Engineer: The target is a bacterial NUDIX hydrolase, possibly just one domain of it, and the binder is a nanobody.

Target sequence: MKSYTVCYLIRDDKILMLYRNKKEVDINKGKWIGVGGKIELGESPHESVKREVTEETGYILNECILRGMLIFVYNGITEYIYVFTSEDFSGEIITCDEGDLKYIPKQEILDLNIWEGDKYFLKDIIDDKKEFFVYRMEYENDKLIDVKKEQ

Starting nanobody: DVQLVESGGGLVQAGGSLRLSCAASGFTVNNYTMYWGRQAPGKGREWVSGIVAGSDITAYASSVKGRFTISRDNAKNTLYLQMNNLKPEDTALYYCVKEEGVLLRSPFLSDSDLYWGQGTQVTVSS

The two are predicted to dock like this:
Amino acid sequence: MKSYTVCYLIRDDKILMLYRNKKEVDINKGKWIGVGGKIELGESPHESVKREVTEETGYILNECILRGMLIFVYNGITEYIYVFTSEDFSGEIITCDEGDLKYIPKQEILDLNIWEGDKYFLKDIIDDKKEFFVYRMEYENDKLIDVKKEQ
Amino acid sequence: DVQLVESGGGLVQAGGSLRLSCAASGFTVNNYTMYWGRQAPGKGREWVSGIVAGSDITAYASSVKGRFTISRDNAKNTLYLQMNNLKPEDTALYYCVKEEGVLLRSPFLSDSDLYWGQGTQVTVSS
Repeated sequence: MKSYTVCYLIRDDKILMLYRNKKEVDINKGKWIGVGGKIELGESPHESVKREVTEETGYILNECILRGMLIFVYNGITEYIYVFTSEDFSGEIITCDEGDLKYIPKQEILDLNIWEGDKYFLKDIIDDKKEFFVYRMEYENDKLIDVKKEQ
Repeated sequence: DVQLVESGGGLVQAGGSLRLSCAASGFTVNNYTMYWGRQAPGKGREWVSGIVAGSDITAYASSVKGRFTISRDNAKNTLYLQMNNLKPEDTALYYCVKEEGVLLRSPFLSDSDLYWGQGTQVTVSS
């Protein structure tokens, strides 16, 4: 069972997004996603998200907030994603090998080419809803077939 | 247990063809992004071709584009590489490769994100 982190870095009413465009074979190719990756053996979600943000952006998180969880069901295979935000980070942004990093105005986020299921929790983040969320999202290949807010 | 068993390699003259097979068990091939990789003598592993999970989206290294075709047969749970117009520089150990997770967000370069088979030898004589 695989677990991942994603972090949405927020500054000046913009969110740092990663446009996946640098690898030819990538299920995320052509999509905008948050910064993150696989939780490694022996890591907590907080440890993982701090490491991934530094690796991918060069930033150092001074704080991060666990906003919720995604129960991602792909063709019957369940994976978990811990969703963080941060408004307090330092350092200089770097070139990311996975794609292009860009601050996108909050008002434009839901119009980006993103996983359809991401629109649900991203709306909560954009609207600054503080309640811990749990979304179950079921895909059949690239098609979102069910979404349930379980918390 | 995840298991990848490659077959179909062998000795072939330049200009010839081979079809590699990767029989998979312990998982459903269609649910994961799959690759063929190779390692020529004295060189590092290199990417050859890939097929994106749950789709017909494929891609190829420039050195093989137009000559090689990746495919899968979901009924047999098997990944294929059709290799046409083979060249001596195609000589390598060819590996079937599985991404470890469905939504792998990490770079392809990490070996911890990939499960590699044992490989099948392809030797192309001039």

What does the site look like?

Analyst: Target strands supply hydrophobic Tyr4, Phe72, Tyr74, Ile77 and Ile81, and charged Arg20, Lys38 and Glu79. A loop contributes Glu24, Val25 and Ile27. Numbering is sequential along each chain, with no antibody scheme. Every structure and binding verdict here comes from computation, not experiment.

Engineer: What happens with the binder's Leu103 to Ile and Ser112 to Glu, both in CDR3?

Analyst: The score is essentially unchanged, so neither edit stays. Ile103 keeps leucine's contacts and adds the target's Ile27. Glu112 loses serine's backbone hydrogen bond to target Lys38 and sits near the like-charged Glu40.

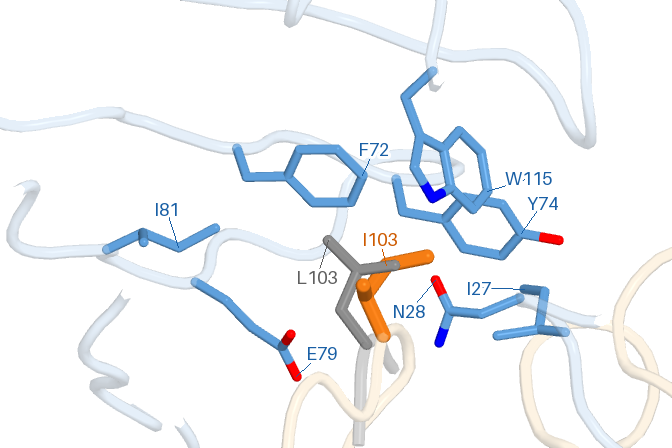
Leu103 to Ile near target Ile27, Phe72 and Trp115, with the old side chain gray, the new orange and target residues blue. Here and below, any dashes link polar atoms that lie close in one sampled model; the text counts only contacts that most of the models share.

Engineer: And Tyr35 to Gly in CDR1, with Gly54 to Thr in CDR2?

Analyst: The variant is far inferior by the score, with no reliable placement. Tyr35 rests against target Val25, while Gly54 grazes Tyr74 and Asn141. Removing the ring or crowding the glycine's position could be responsible.

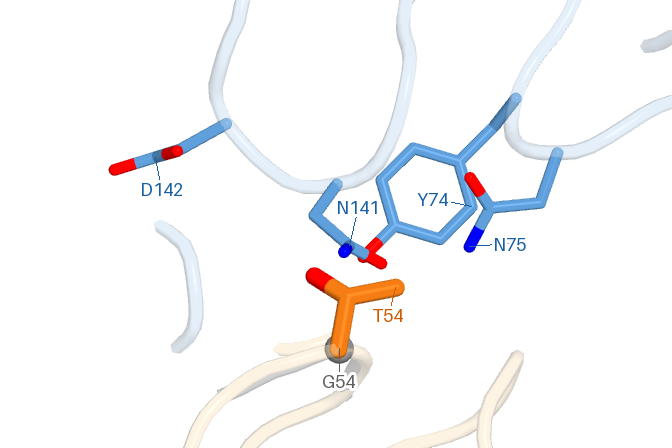
Gly54 to Thr, overlaid on the earlier complex near target Tyr74 and Asn141.

Engineer: What about Gly54 to Met with Arg105 to Gly in CDR3?

Analyst: This is predicted to weaken binding greatly, and the binder's position becomes uncertain. Glycine removes the side chain lying against target Ile33, while methionine adds bulk near Tyr74. Their effects cannot be separated.

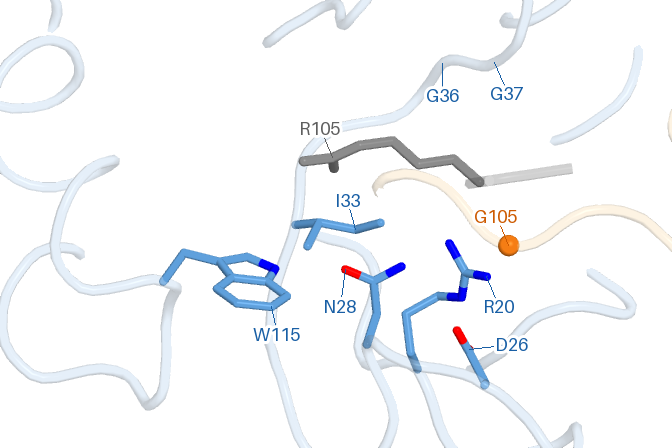
Arg105 to Gly near target Arg20 and Ile33.

Engineer: How do Gly101 to Lys and Pro107 to Gln fare in CDR3?

Analyst: The modelled interface deteriorates. Lys101 packs against target Tyr4, which glycine only brushes, and Gln107 adds Glu56 to proline's Glu98 contact. These gains don't explain the decline.

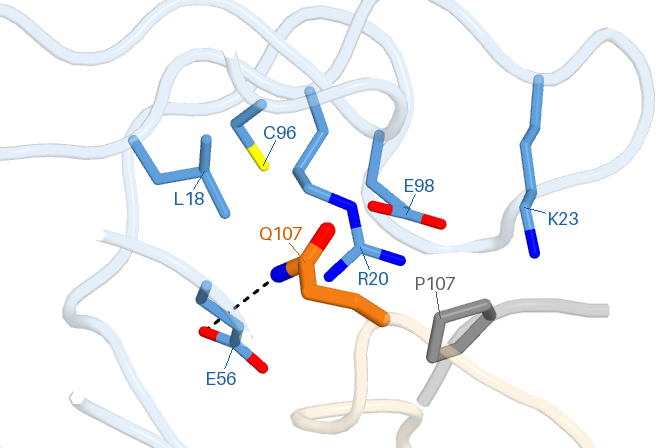
Pro107 to Gln near target Glu56 and Glu98.

Engineer: Take Asn31 to Asp in CDR1 and Ser106 to Pro in CDR3.

Analyst: The pair is far inferior by the score, and no dependable complex emerges. Asn31 hydrogen-bonds to target Asn75, and Ser106 skims Gly37 and Glu52. Each edit removes hydrogen-bond donors, and proline also restricts the backbone, so either may matter.

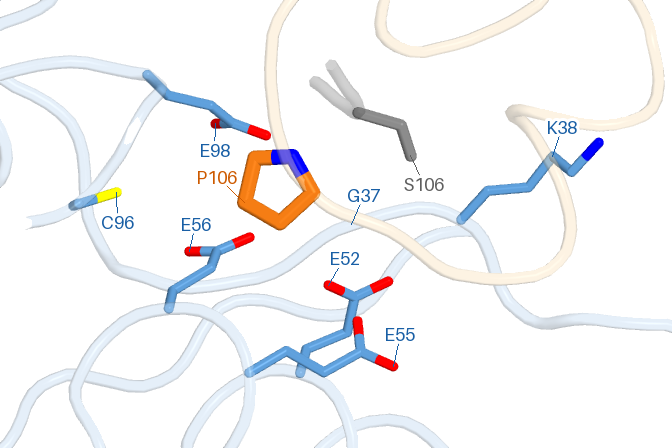
Ser106 to Pro, overlaid on the earlier complex near target Gly37 and Glu52.

Engineer: What does Val52 to Pro do in CDR2?

Analyst: It is predicted to weaken binding. Valine touches target Val25 and Ile27, whereas proline keeps only Val25. Although binder Ser106 gains hydrogen bonds, valine's fit against this hydrophobic pair seems to matter more.

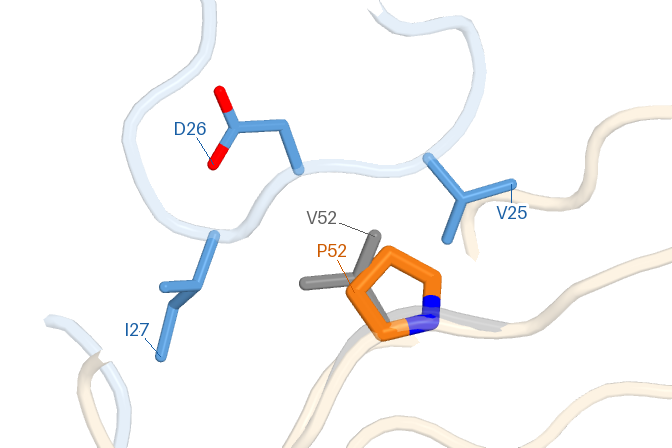
Val52 to Pro beside target Val25 and Ile27.

Engineer: And Asp113 to Asn in CDR3?

Analyst: The modelled interface deteriorates. A salt bridge to target Lys38 becomes a neutral hydrogen bond. The side chains are similar in shape, suggesting that charge matters, though other CDR3 contacts also shift.

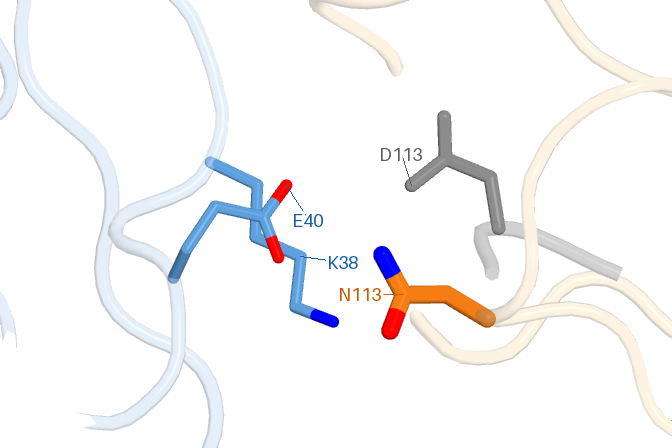
Asp113 to Asn near target Lys38 and Glu40.

Engineer: How about Tyr32 to Ser in CDR1 with Leu103 to Phe?

Analyst: That is predicted to weaken binding sharply. Ser32 loses tyrosine's contact with target Ile77. Phe103 exchanges Phe72, Trp115 and a backbone bond to Glu79 for Tyr4 and Ile81. Binder Val102 also loses packing, suggesting a displaced loop.

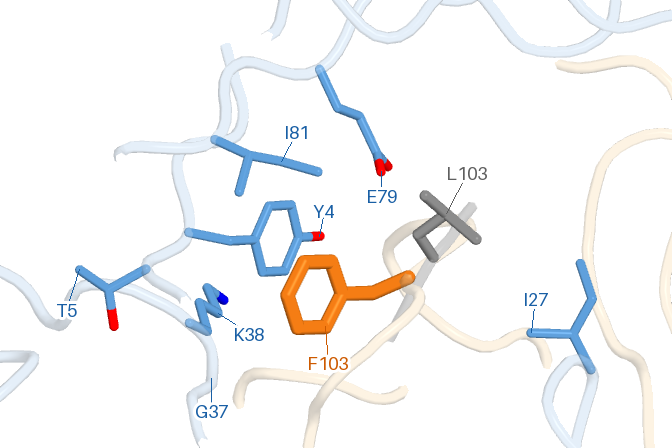
Leu103 to Phe near target Tyr4, Glu79 and Ile81.

Engineer: What of Asp113 to Thr?

Analyst: It is inferior by the score. Threonine hardly reaches target Lys38. With both neutral replacements falling short, the salt bridge looks like the useful feature.

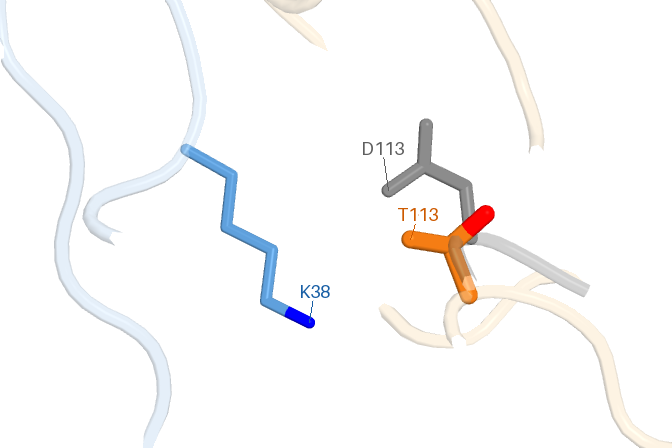
Asp113 to Thr near target Lys38.

Engineer: What about Val102 to Ile and Leu104 to Asn in CDR3?

Analyst: The modelled interface improves, making this the running best. Ile102 retains valine's contacts with target Tyr74, Ile77 and Glu79. Asn104 gives up leucine's packing against Tyr4 for backbone hydrogen bonds with Arg20 and Asn28. Binder Leu103 leaves Trp115, gaining Ile81 and a backbone bond to Tyr4. The loop may sit better, but neither edit alone can be credited.

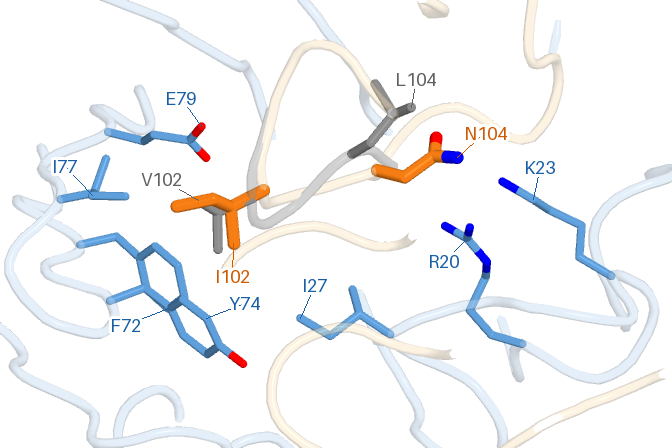
Val102 to Ile and Leu104 to Asn near target Arg20, Tyr74, Ile77 and Glu79.

Engineer: On that design, what do Ile57 to Asp in CDR2 and Pro107 to Gly do?

Analyst: They are predicted to strengthen binding, and both join the running best. Ile57 has no lasting contact, and Asp57 just grazes target Lys29. Gly107 abandons proline's contacts, by now Glu56, Cys96 and Glu98. Charge attraction or a freer backbone might help, but the contacts don't account for the gain.

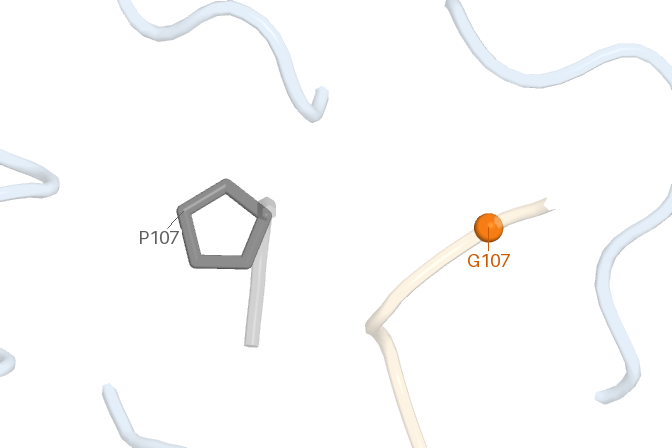
Pro107 to Gly, with the old binder overlaid on the new complex and no target residue near enough to draw.

Engineer: And Val52 to Gln?

Analyst: The modelled interface deteriorates badly. Valine now spans target Val25, Asp26 and Ile27, but glutamine keeps only Ile27, and binder Tyr35 loses Val25 too. A longer, polar side chain apparently fits this patch poorly.

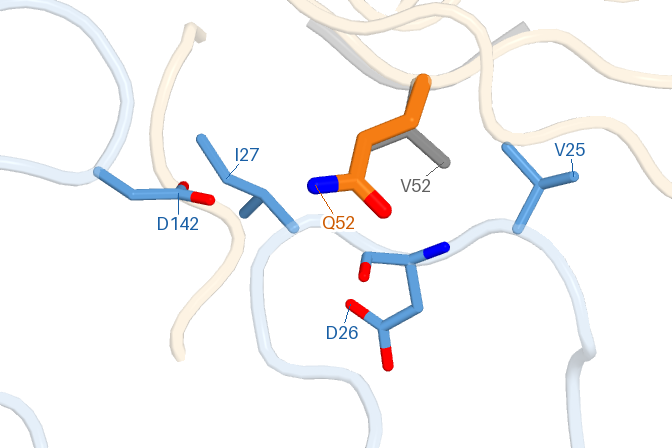
Val52 to Gln beside target Val25, Asp26 and Ile27.

Engineer: How does Val52 to Tyr fare with Leu103 to Lys?

Analyst: It is far inferior by the score, with no trustworthy binding arrangement. Tyrosine may be too bulky for valine's place, and lysine puts a charge where leucine meets target Tyr4, Phe72 and Ile81. Either could disrupt packing.

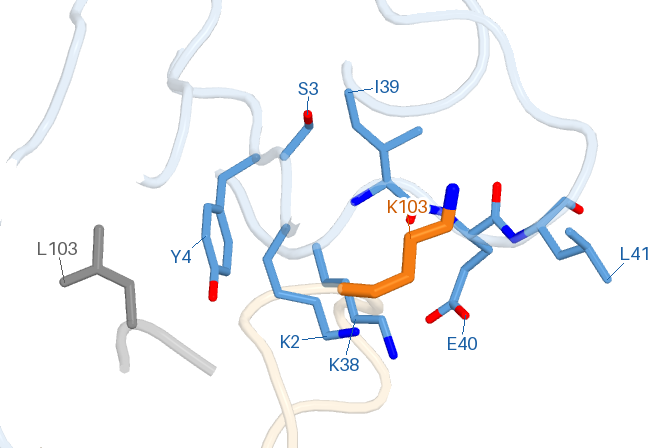
Leu103 to Lys, overlaid on the earlier complex near target Tyr4 and Lys38.

Engineer: What about Gly54 to Ala with Asp57 to Asn?

Analyst: These are predicted to weaken binding. Ala54 presses against target Asn141, and Asn57 loses the faint Lys29 contact. Binder Asn30 and Ala53 lose hydrogen bonds to Asn141 and Tyr74, respectively. Position 54 may have little room, though it never changes alone.

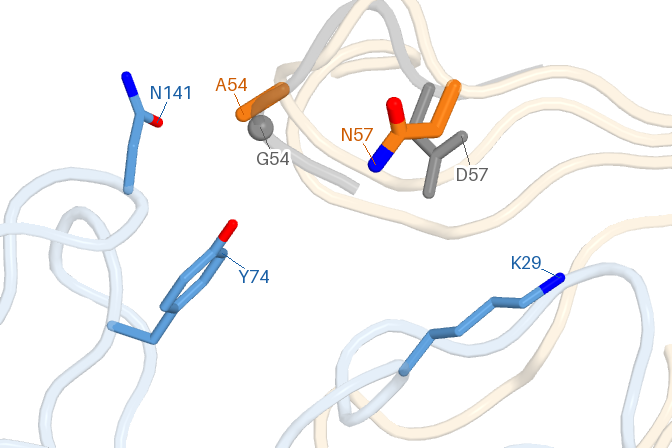
Gly54 to Ala and Asp57 to Asn near target Lys29, Tyr74 and Asn141.

Engineer: And Arg105 to Ile?

Analyst: The variant is superior by the score and becomes the running best. At this stage, arginine forms salt bridges with target Glu56 and Glu98 and bonds to the backbone of Gly34 and Gly36, but lies near the positive Arg20. Isoleucine instead nestles against Tyr4, Gly36, Gly37 and Ile81, with a backbone bond to Arg20. Binder Ser106 and Gly107 gain backbone bonds to Gly36 and Lys23, respectively. Hydrophobic packing and relief of repulsion plausibly outweigh the lost salt bridges.

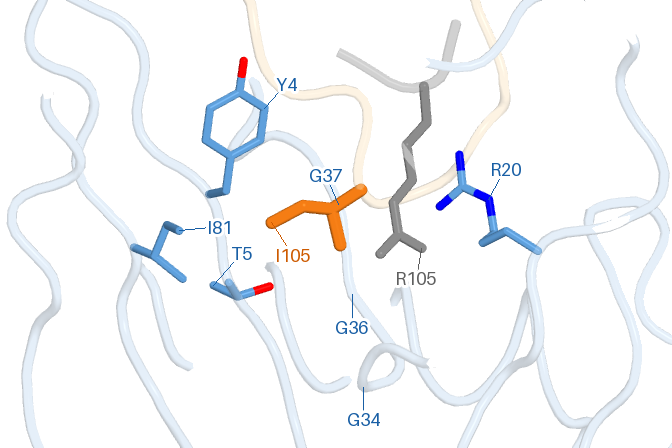
Arg105 to Ile, with the old binder overlaid on the new complex near target Tyr4, Arg20, Gly36 and Ile81.

Engineer: What does Ser112 to Glu do by itself?

Analyst: The modelled interface holds level, so serine stays. Serine now only brushes target Lys38, and glutamate again sits near Glu40 without evident cost. This position seems peripheral.

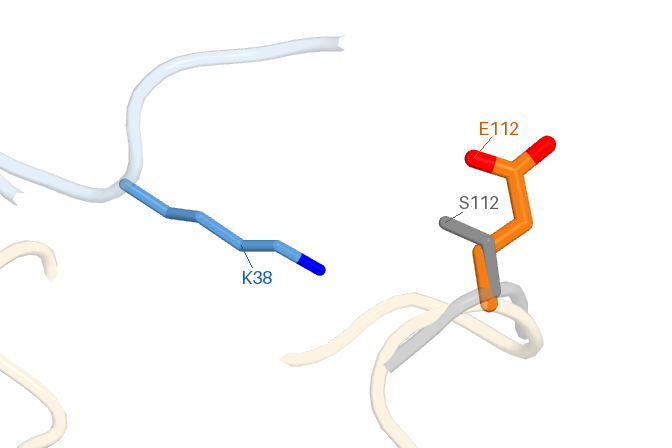
Ser112 to Glu near target Lys38.

Engineer: Which design is best overall?

Analyst: The one carrying Ile57 to Asp, Val102 to Ile, Leu104 to Asn, Arg105 to Ile and Pro107 to Gly. It is far superior to the start by the score, with a confidently predicted interface.

Final sequence: DVQLVESGGGLVQAGGSLRLSCAASGFTVNNYTMYWGRQAPGKGREWVSGIVAGSDDTAYASSVKGRFTISRDNAKNTLYLQMNNLKPEDTALYYCVKEEGILNISGFLSDSDLYWGQGTQVTVSS

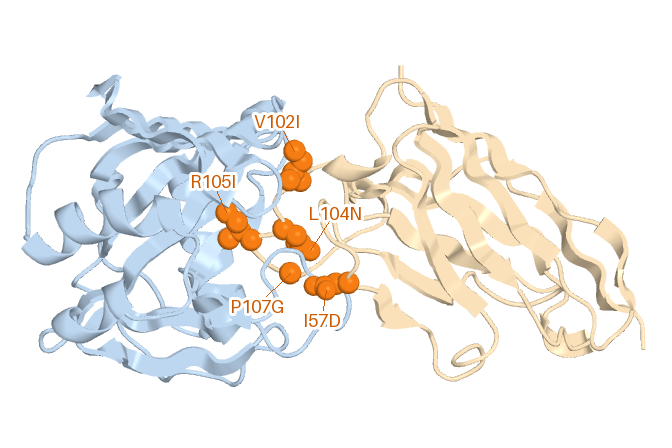
The final complex, with the target pale blue, the binder pale orange and changed side chains as orange spheres.

Engineer: So what does this target want from a binder?

Analyst: The predictions favor aliphatic side chains at binder positions 102, 103 and 105, covering the target's Tyr4, Phe72, Tyr74, Ile77 and Ile81, with backbone hydrogen bonds running from Ile102 to Gly107. They also favor compact, hydrophobic Val52 against the target's Val25 and Ile27, and negatively charged Asp113 opposite its Lys38.

The preferred design retains Asn31, Tyr32 and Tyr35 at the interface, and Glu100 paired with target Lys2 and Lys38. Support for Asp57, Ile102, Asn104 and Gly107 comes only from paired edits.

The predictions argue against proline or glutamine at 52 and a neutral residue at 113. Less certainly, they discourage enlarging Gly54, shrinking the CDR1 tyrosines, or putting a ring or a charge at 103.